Designing a minibinder against ribosomal protein bS6

A tryptophan on a beta strand is the landmark of this site on the small ribosomal subunit protein bS6 from Clostridia. The surrounding surface includes leucines, a tyrosine-bearing loop and charges of both signs. All structures and binding effects here come from computation, and none has been measured in a lab.

The target sequence: MRKYECLYIIDAELEEDAIQAEVDKYAQLLEKHECEEVSIDAWGKRRLAYEIRKKREGYYVLMEYNGPADFVSELERLMGIDEKVMKYLVTKKEK

The 76-residue starting binder: SFEEALRNAASDLLSLFKKLGYDASELANAMRESFKRGLKPSEAYDKVVELLPDSEELMDALEKFVIAYRRARDAQ

In silico complex, binder last:
Amino acid sequence: MRKYECLYIIDAELEEDAIQAEVDKYAQLLEKHECEEVSIDAWGKRRLAYEIRKKREGYYVLMEYNGPADFVSELERLMGIDEKVMKYLVTKKEK
Amino acid sequence: SFEEALRNAASDLLSLFKKLGYDASELANAMRESFKRGLKPSEAYDKVVELLPDSEELMDALEKFVIAYRRARDAQ
């Protein structure tokens, strides 16, 4: 079990309900994979530092969690194939 | 230390910004003042992103900066 931070960006052109569903999807994913001390900080819509898929805004979410190291690959895989996720970064938090 | 990691992430962002041909004094001040004032990571992001040109490399550096920023804030 190690501490991780995941910053991910949801397509801001989605309807509010669809954005919330994405936030809930990954929160539930963490729960299913025995992740603990889960903190979800939804920053909301804000300017991208560069255009992604011809879009200039994204909905930013910063998750922090304590979880198994082998889950990181699965999280990255799921976010990578999710068309509603524009970008993601998972980092291990050093103690 | 988390503070050292924050300084390194800030330095990386500043170095890339300078390499792209920009004067980094305003950017350096924005990062320093954000931390000094205790801004939330999302607020620090907003202050910095408005100063950046359109660049994937700068976006990557900014994301690493805000993660380091959050870690340093939480350690205080």

The binder's third helix lies against the target's W43 and R46, the next loop meets target A49 and Y50, and the fourth helix crosses the strands near target L7, K87 and E5. Every swap is in the binder. Each step is built on and compared with the reference, meaning the best design so far.

Step 1, S55A/E56V, is predicted to bind more weakly. Binder S55 has a backbone-to-backbone hydrogen bond with target A49, whereas alanine only grazes the target's loop. Valine at 56 still rests against target Y50, but binder P41 loses target W43. Since the lost bond uses main-chain atoms, a shift in the binder's loop seems likely, and either swap could cause it.

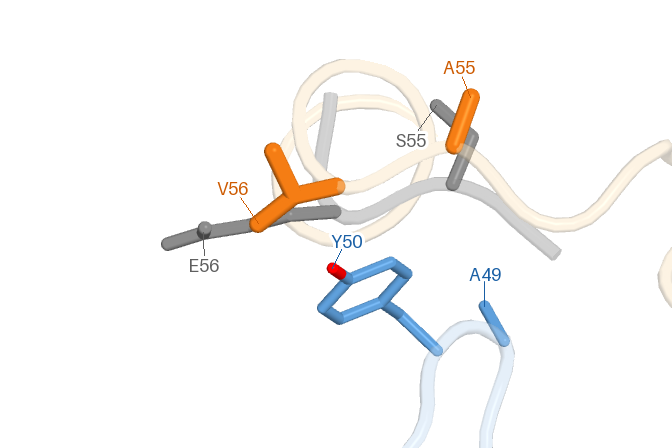
S55A and E56V beside A49 and Y50, with old side chains in gray, new ones in orange and target residues in blue. These views use one predicted model apiece and draw its polar contacts as dashes; the text goes by what most predictions agree on, which may be fewer bonds.

Step 2, D60S/R71N, leaves predicted binding about the same, so the reference stays. Serine gives up binder D60's salt bridge to target K87. Asparagine replaces R71's salt bridge to target E5 with a hydrogen bond and stays against target K93, but drops the bonds to target T91 and the K92 backbone. These exposed polar links may be worth little, as water competes for them.

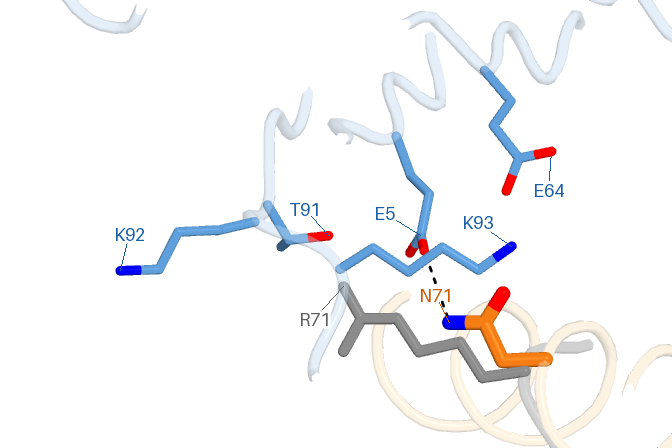
R71N near target E5, T91, K92 and K93.

With S55D/E63K, step 3 is predicted to bind much more weakly. No reliable bound structure emerges, so the new contacts are unknown. Binder E63 lies against target L7 and pairs with target K87, and a lysine there would plausibly repel that partner. The swap at 55 may also disturb the loop.

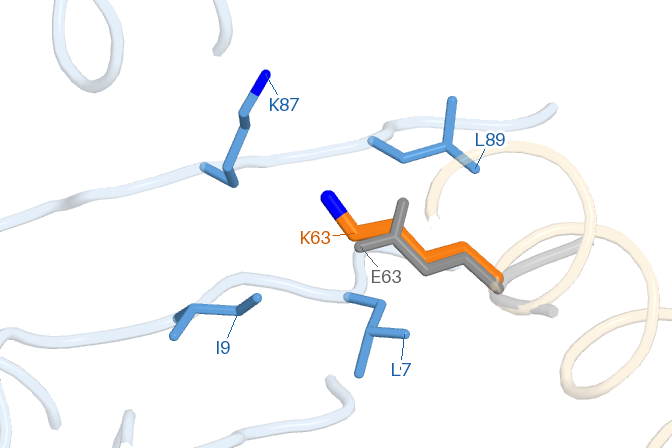
E63K with target L7, I9, K87 and L89.

Step 4 tries E56K/R71H, and the prediction is weaker binding. Lysine keeps position 56 against target Y50. Histidine hydrogen-bonds to target E5 and touches K93, but lacks arginine's salt bridge and its bonds to target T91 and K92. Asparagine loses those too in step 2 without a net cost, so suspicion leans toward the lysine, though neither swap is tested alone.

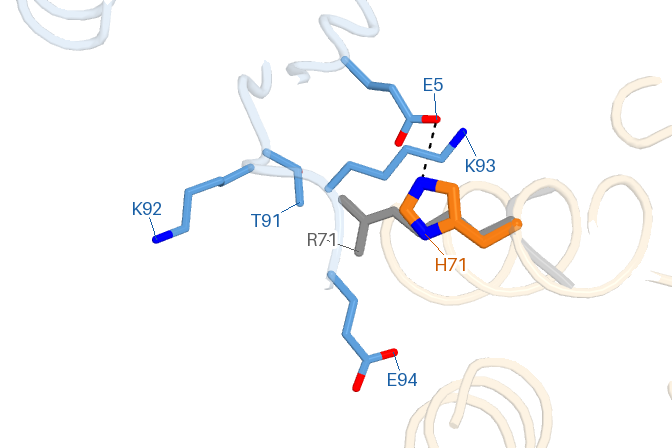
R71H among target E5, T91, K92 and K93.

In step 5, D46K/E56K/K64L is expected to bind far more weakly. The model cannot place this binder with confidence. Binder D46 normally forms a salt bridge with target R46, while binder K64 only brushes target L89. Turning two acids into lysines against a surface bearing R46, R56 and K87 probably creates repulsion, and the leucine's own effect is hidden.

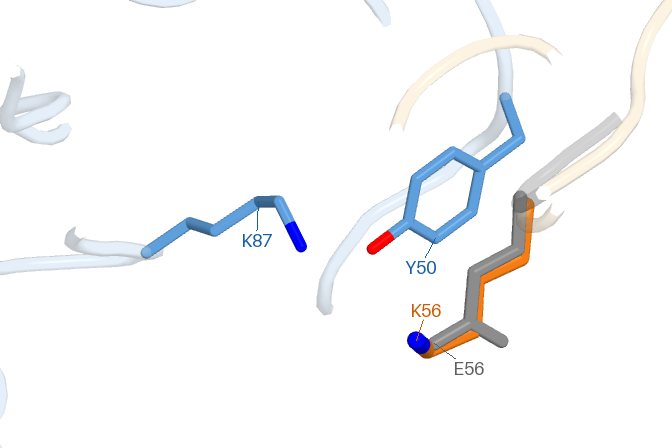
E56K near target Y50 and K87.

Step 6, A5V/S42P, is predicted to bind much more tightly and becomes the reference. Serine at 42 touches target W43, while proline reaches both W43 and R46, although binder Y45 slips off W43. Proline often suits the first turn of a helix, and its ring offers a nonpolar face to the tryptophan. Position 5 has no lasting target contact either way, but valine could contribute through the binder's fold.

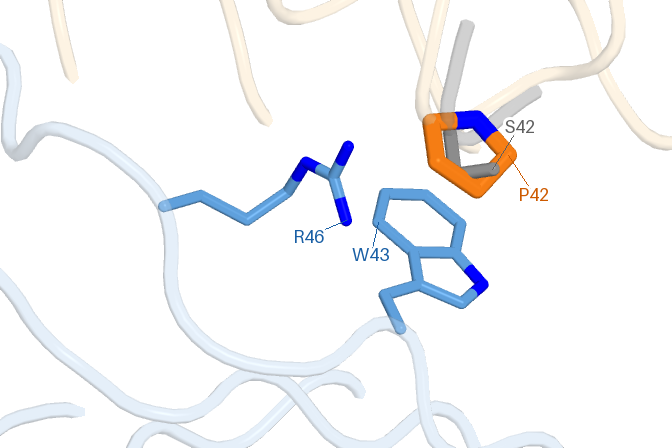
S42P beside target W43 and R46.

For step 7, E56D/M59I, predicted binding is much weaker. There is no trustworthy complex to inspect. In the reference, binder E56 leans on target Y50, and M59 fits among target L48, A49, Y50, I52 and K87. Aspartate shortens the reach, and isoleucine puts a branch next to the backbone where methionine is slim and flexible. Either could spoil the fit.

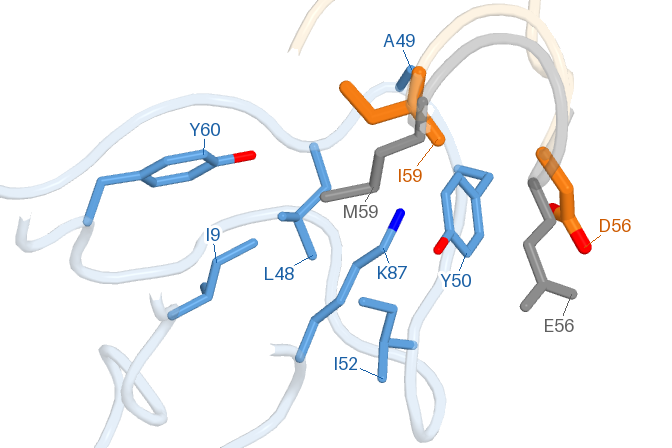
M59I and E56D near target L48, A49, Y50, I52 and K87.

Step 8 brings F2Y/E63I/K64M, which is predicted to bind more tightly and takes over as the reference. Isoleucine at 63 gives up the salt bridge to target K87 but keeps touching L7 and K87 and adds L89. Methionine at 64 settles onto target L89, which lysine hardly reaches. Tyrosine at 2 has only a glancing contact near target K93, where phenylalanine sat closer. Elsewhere, binder M59 loses target I52, and binder D74 no longer crowds the like-charged target E64. Covering the leucines with nonpolar side chains is a likely source of the gain, though the swaps are not separated.

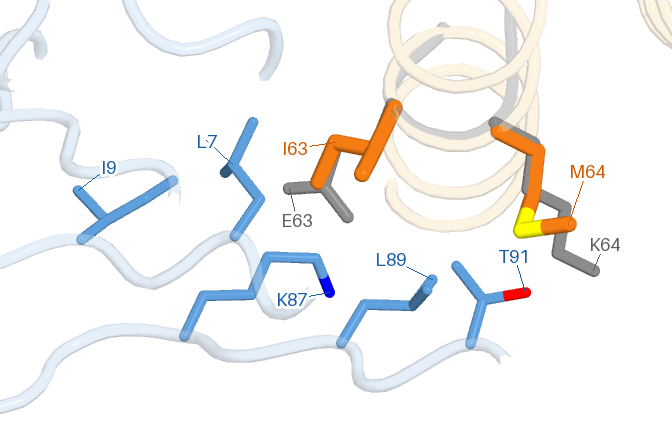
E63I and K64M over target L7, K87, L89 and T91.

P42L/E56M, step 9, is predicted to bind far more weakly. Leucine still meets target W43 and R46, and methionine still meets target Y50. The losses are among their neighbors: binder P41 leaves target W43, binder Y45 leaves target R46, and binder S55's backbone bond to target A49 disappears. This suggests that the way these residues seat the binder matters beyond what they touch.

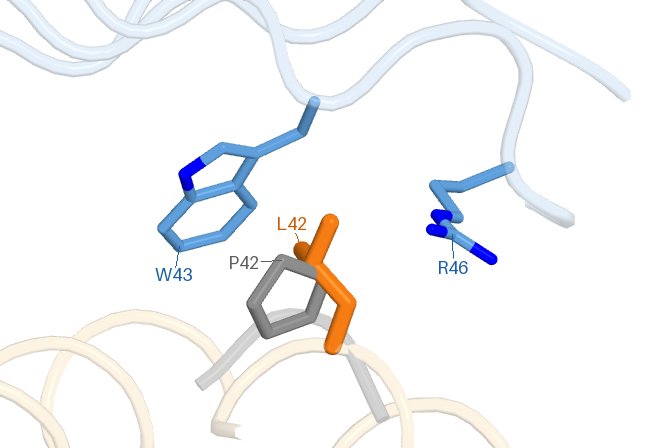
P42L next to target W43 and R46.

Much weaker binding is also predicted for step 10, D46A/R70Y. Alanine removes the salt bridge to target R46, and binder P42 and Y45 lose that arginine too. Tyrosine at 70 keeps the contact with target L62 but cannot replace R70's salt bridges to target E5 and E64. Charge pairing is lost at separate parts of the site, and the cost cannot be divided between them.

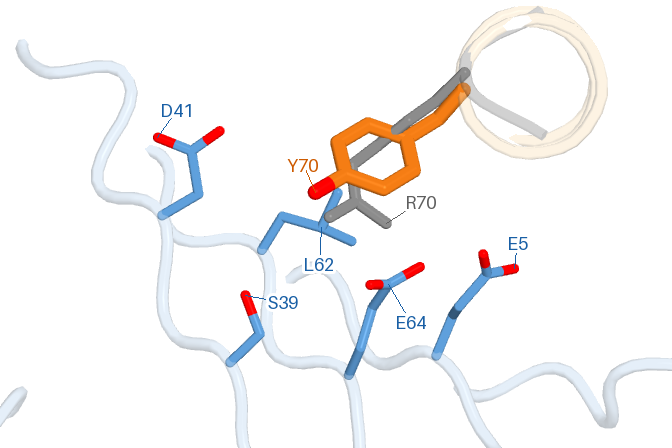
R70Y with target E5, L62 and E64.

Step 11, D60S/I63Y, is expected to bind much more weakly. Serine again lets go of target K87. Tyrosine keeps target L7 but trades K87 and L89 for I9, A49 and a hydrogen bond to target Y60. Other contacts appear, including binder Y45 on target W43, but binder V49 and S55 lose their links to target A49, and binder M59 loses target L48. Since D60S is tolerated in step 2, albeit in an earlier design, the bulky ring is the likelier problem.

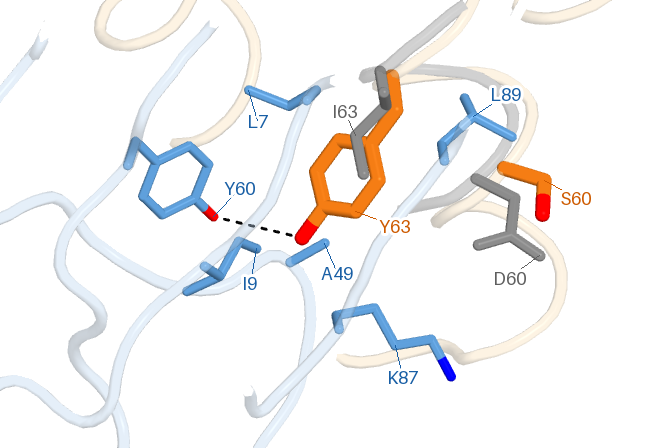
I63Y and D60S near target L7, I9, A49, Y60, K87 and L89.

In step 12, L52F/D60E is predicted to bind far more weakly. Phenylalanine, like leucine, only skims target A49. Glutamate lies on target L89 instead of pairing with K87. Binder Y45 loses target R46 and its bond to the R47 backbone. Binder D54 leaves target Y50 and gains a backbone bond to A49, and binder D74 again approaches target E64. Such scattered changes suggest that the binder shifts, though the contacts do not show which swap moves it.

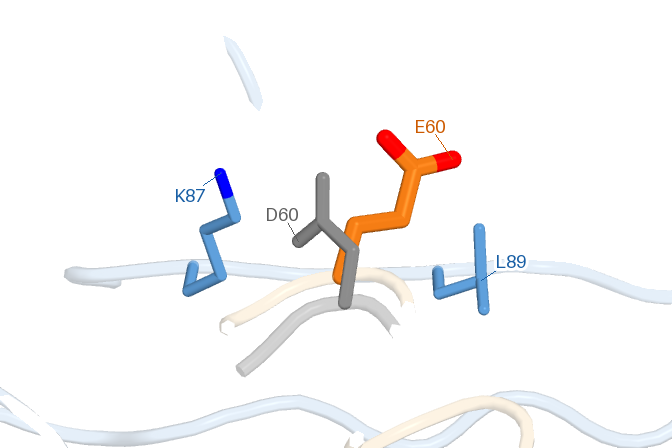
D60E beside target K87 and L89.

Step 13 makes M64F/I67E, and predicted binding is much weaker. Phenylalanine touches target T91 in place of L89. Binder I67 lies against target E5 and T91, and glutamate there gains a hydrogen bond to T91 but puts its negative charge beside E5. Binder P41 also loses target W43. Repulsion and an uncovered leucine are both reasonable explanations.

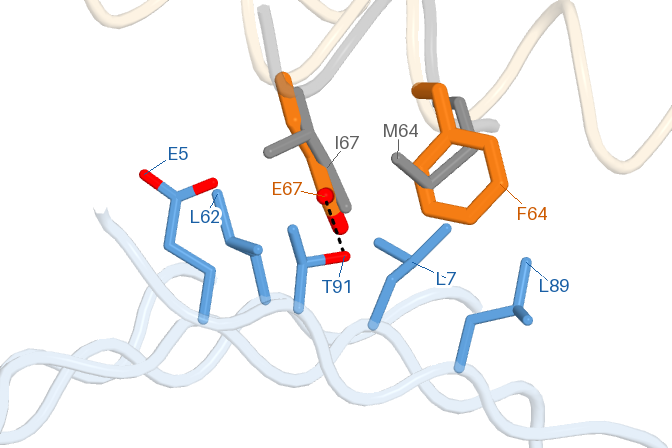
I67E and M64F with target E5, L7, L89 and T91.

V49Y/E56M/R70F, step 14, is predicted to bind much more weakly. Its placement on the target is too uncertain to read. Binder V49 normally sits against target A49, where tyrosine may be too large, and methionine removes the acid beside target Y50. Phenylalanine at 70, like tyrosine earlier, has no charge to offer target E5 and E64.

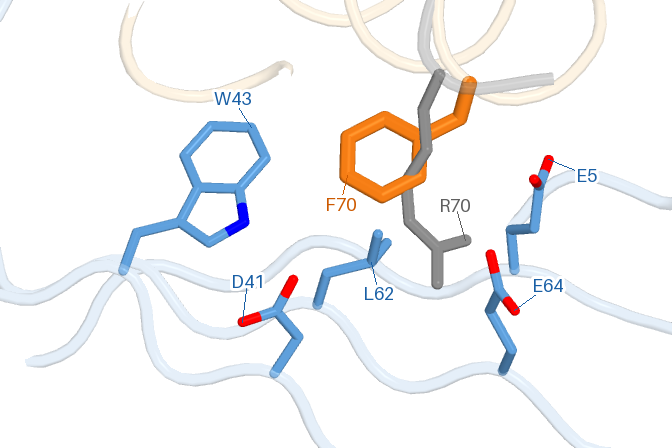
R70F near target E5, L62 and E64.

Step 15, A30V/R71N, is predicted to bind more tightly and becomes the reference. Asparagine keeps just a hydrogen bond to target E5, shedding arginine's salt bridge and its links to target T91, K92 and K93. Position 30, in the binder's second helix, has no persistent target contact before or after. The contacts do not explain the gain. R71N is also part of the neutral step 2, so valine may help internally, or the earlier swaps may change what suits 71.

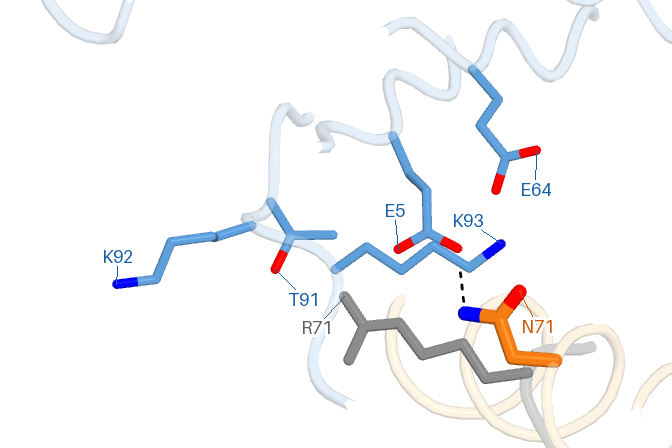
R71N beside target E5, T91, K92 and K93.

With M59G/V66A, step 16 is predicted to bind about as tightly as the reference, which is kept. Glycine abandons methionine's contacts with target L48, Y50 and K87 and scarcely reaches A49. Binder S55's backbone bond goes as well. Alanine at 66 still touches target W43, and binder I67 picks up target L7, perhaps compensating. Apparently neither M59 nor that backbone bond is indispensable.

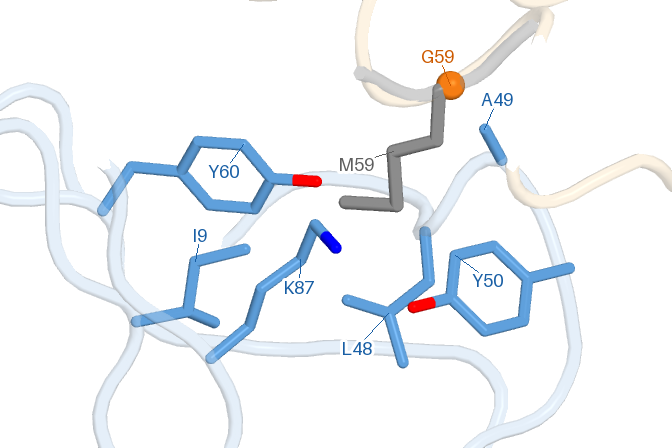
M59G near target L48, A49, Y50 and K87.

Step 17, A9F/D54A/M59K, is expected to bind far more weakly. No dependable binding arrangement is found. Alanine removes the acid with which binder D54 pairs with target R56 while resting on Y50. Lysine at 59 would bring positive charge to a largely nonpolar spot beside target K87, which may be worse than leaving it empty. Position 9 has no regular target contact in the reference, but phenylalanine could strain the binder's fold.

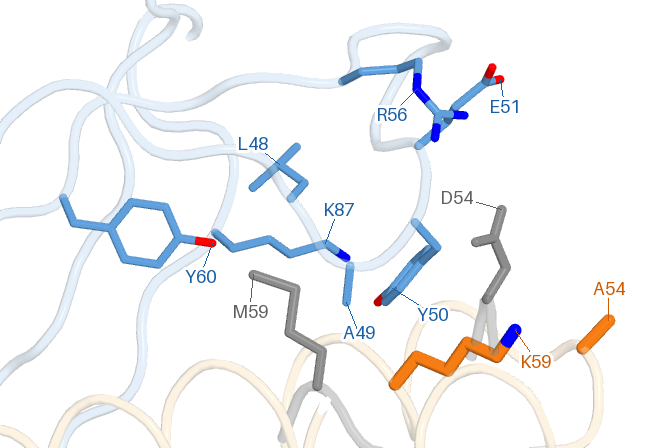
M59K and D54A near target A49, Y50, R56 and K87.

The best design overall comes from step 15. It carries F2Y/A5V/A30V/S42P/E63I/K64M/R71N, has a confidently modelled interface, and is predicted to bind much more tightly than the start.

Its sequence: SYEEVLRNAASDLLSLFKKLGYDASELANVMRESFKRGLKPPEAYDKVVELLPDSEELMDALIMFVIAYRNARDAQ

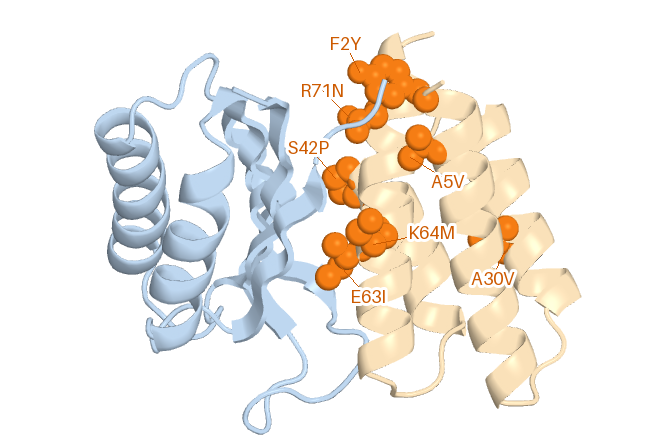
The whole final complex, with the target in pale blue, the binder in pale orange and the side chains that differ from the start as orange spheres.

For this target, the predictions favor a compact nonpolar center with matched charges around it, bearing in mind that every step combines swaps. Target W43 is best met by binder prolines at 41 and 42 and a small nonpolar residue at 66. Binder Y45 hydrogen-bonds to target Y60 and the R47 backbone, and is retained throughout. Over target L7, L89 and L62, the favored side chains are aliphatic: isoleucine at 63, methionine at 64 and isoleucine at 67.

Around these, the predictions favor aspartates at binder 46 and 54 for target R46 and R56, glutamate at 56 beside target Y50 and K87, and arginine at 70 near the target's acidic E5 and E64. Serine remains the preferred choice at binder 55, and a neutral asparagine is enough at 71. Positions 59 and 60 can shrink in some combinations, but are not free to take any residue.

The things to avoid are lysines facing the target's basic residues, an acid at binder 67 beside target E5, and aromatic rings at binder 49, 52, 63, 64 or 70. Each appears only in designs predicted to bind more weakly.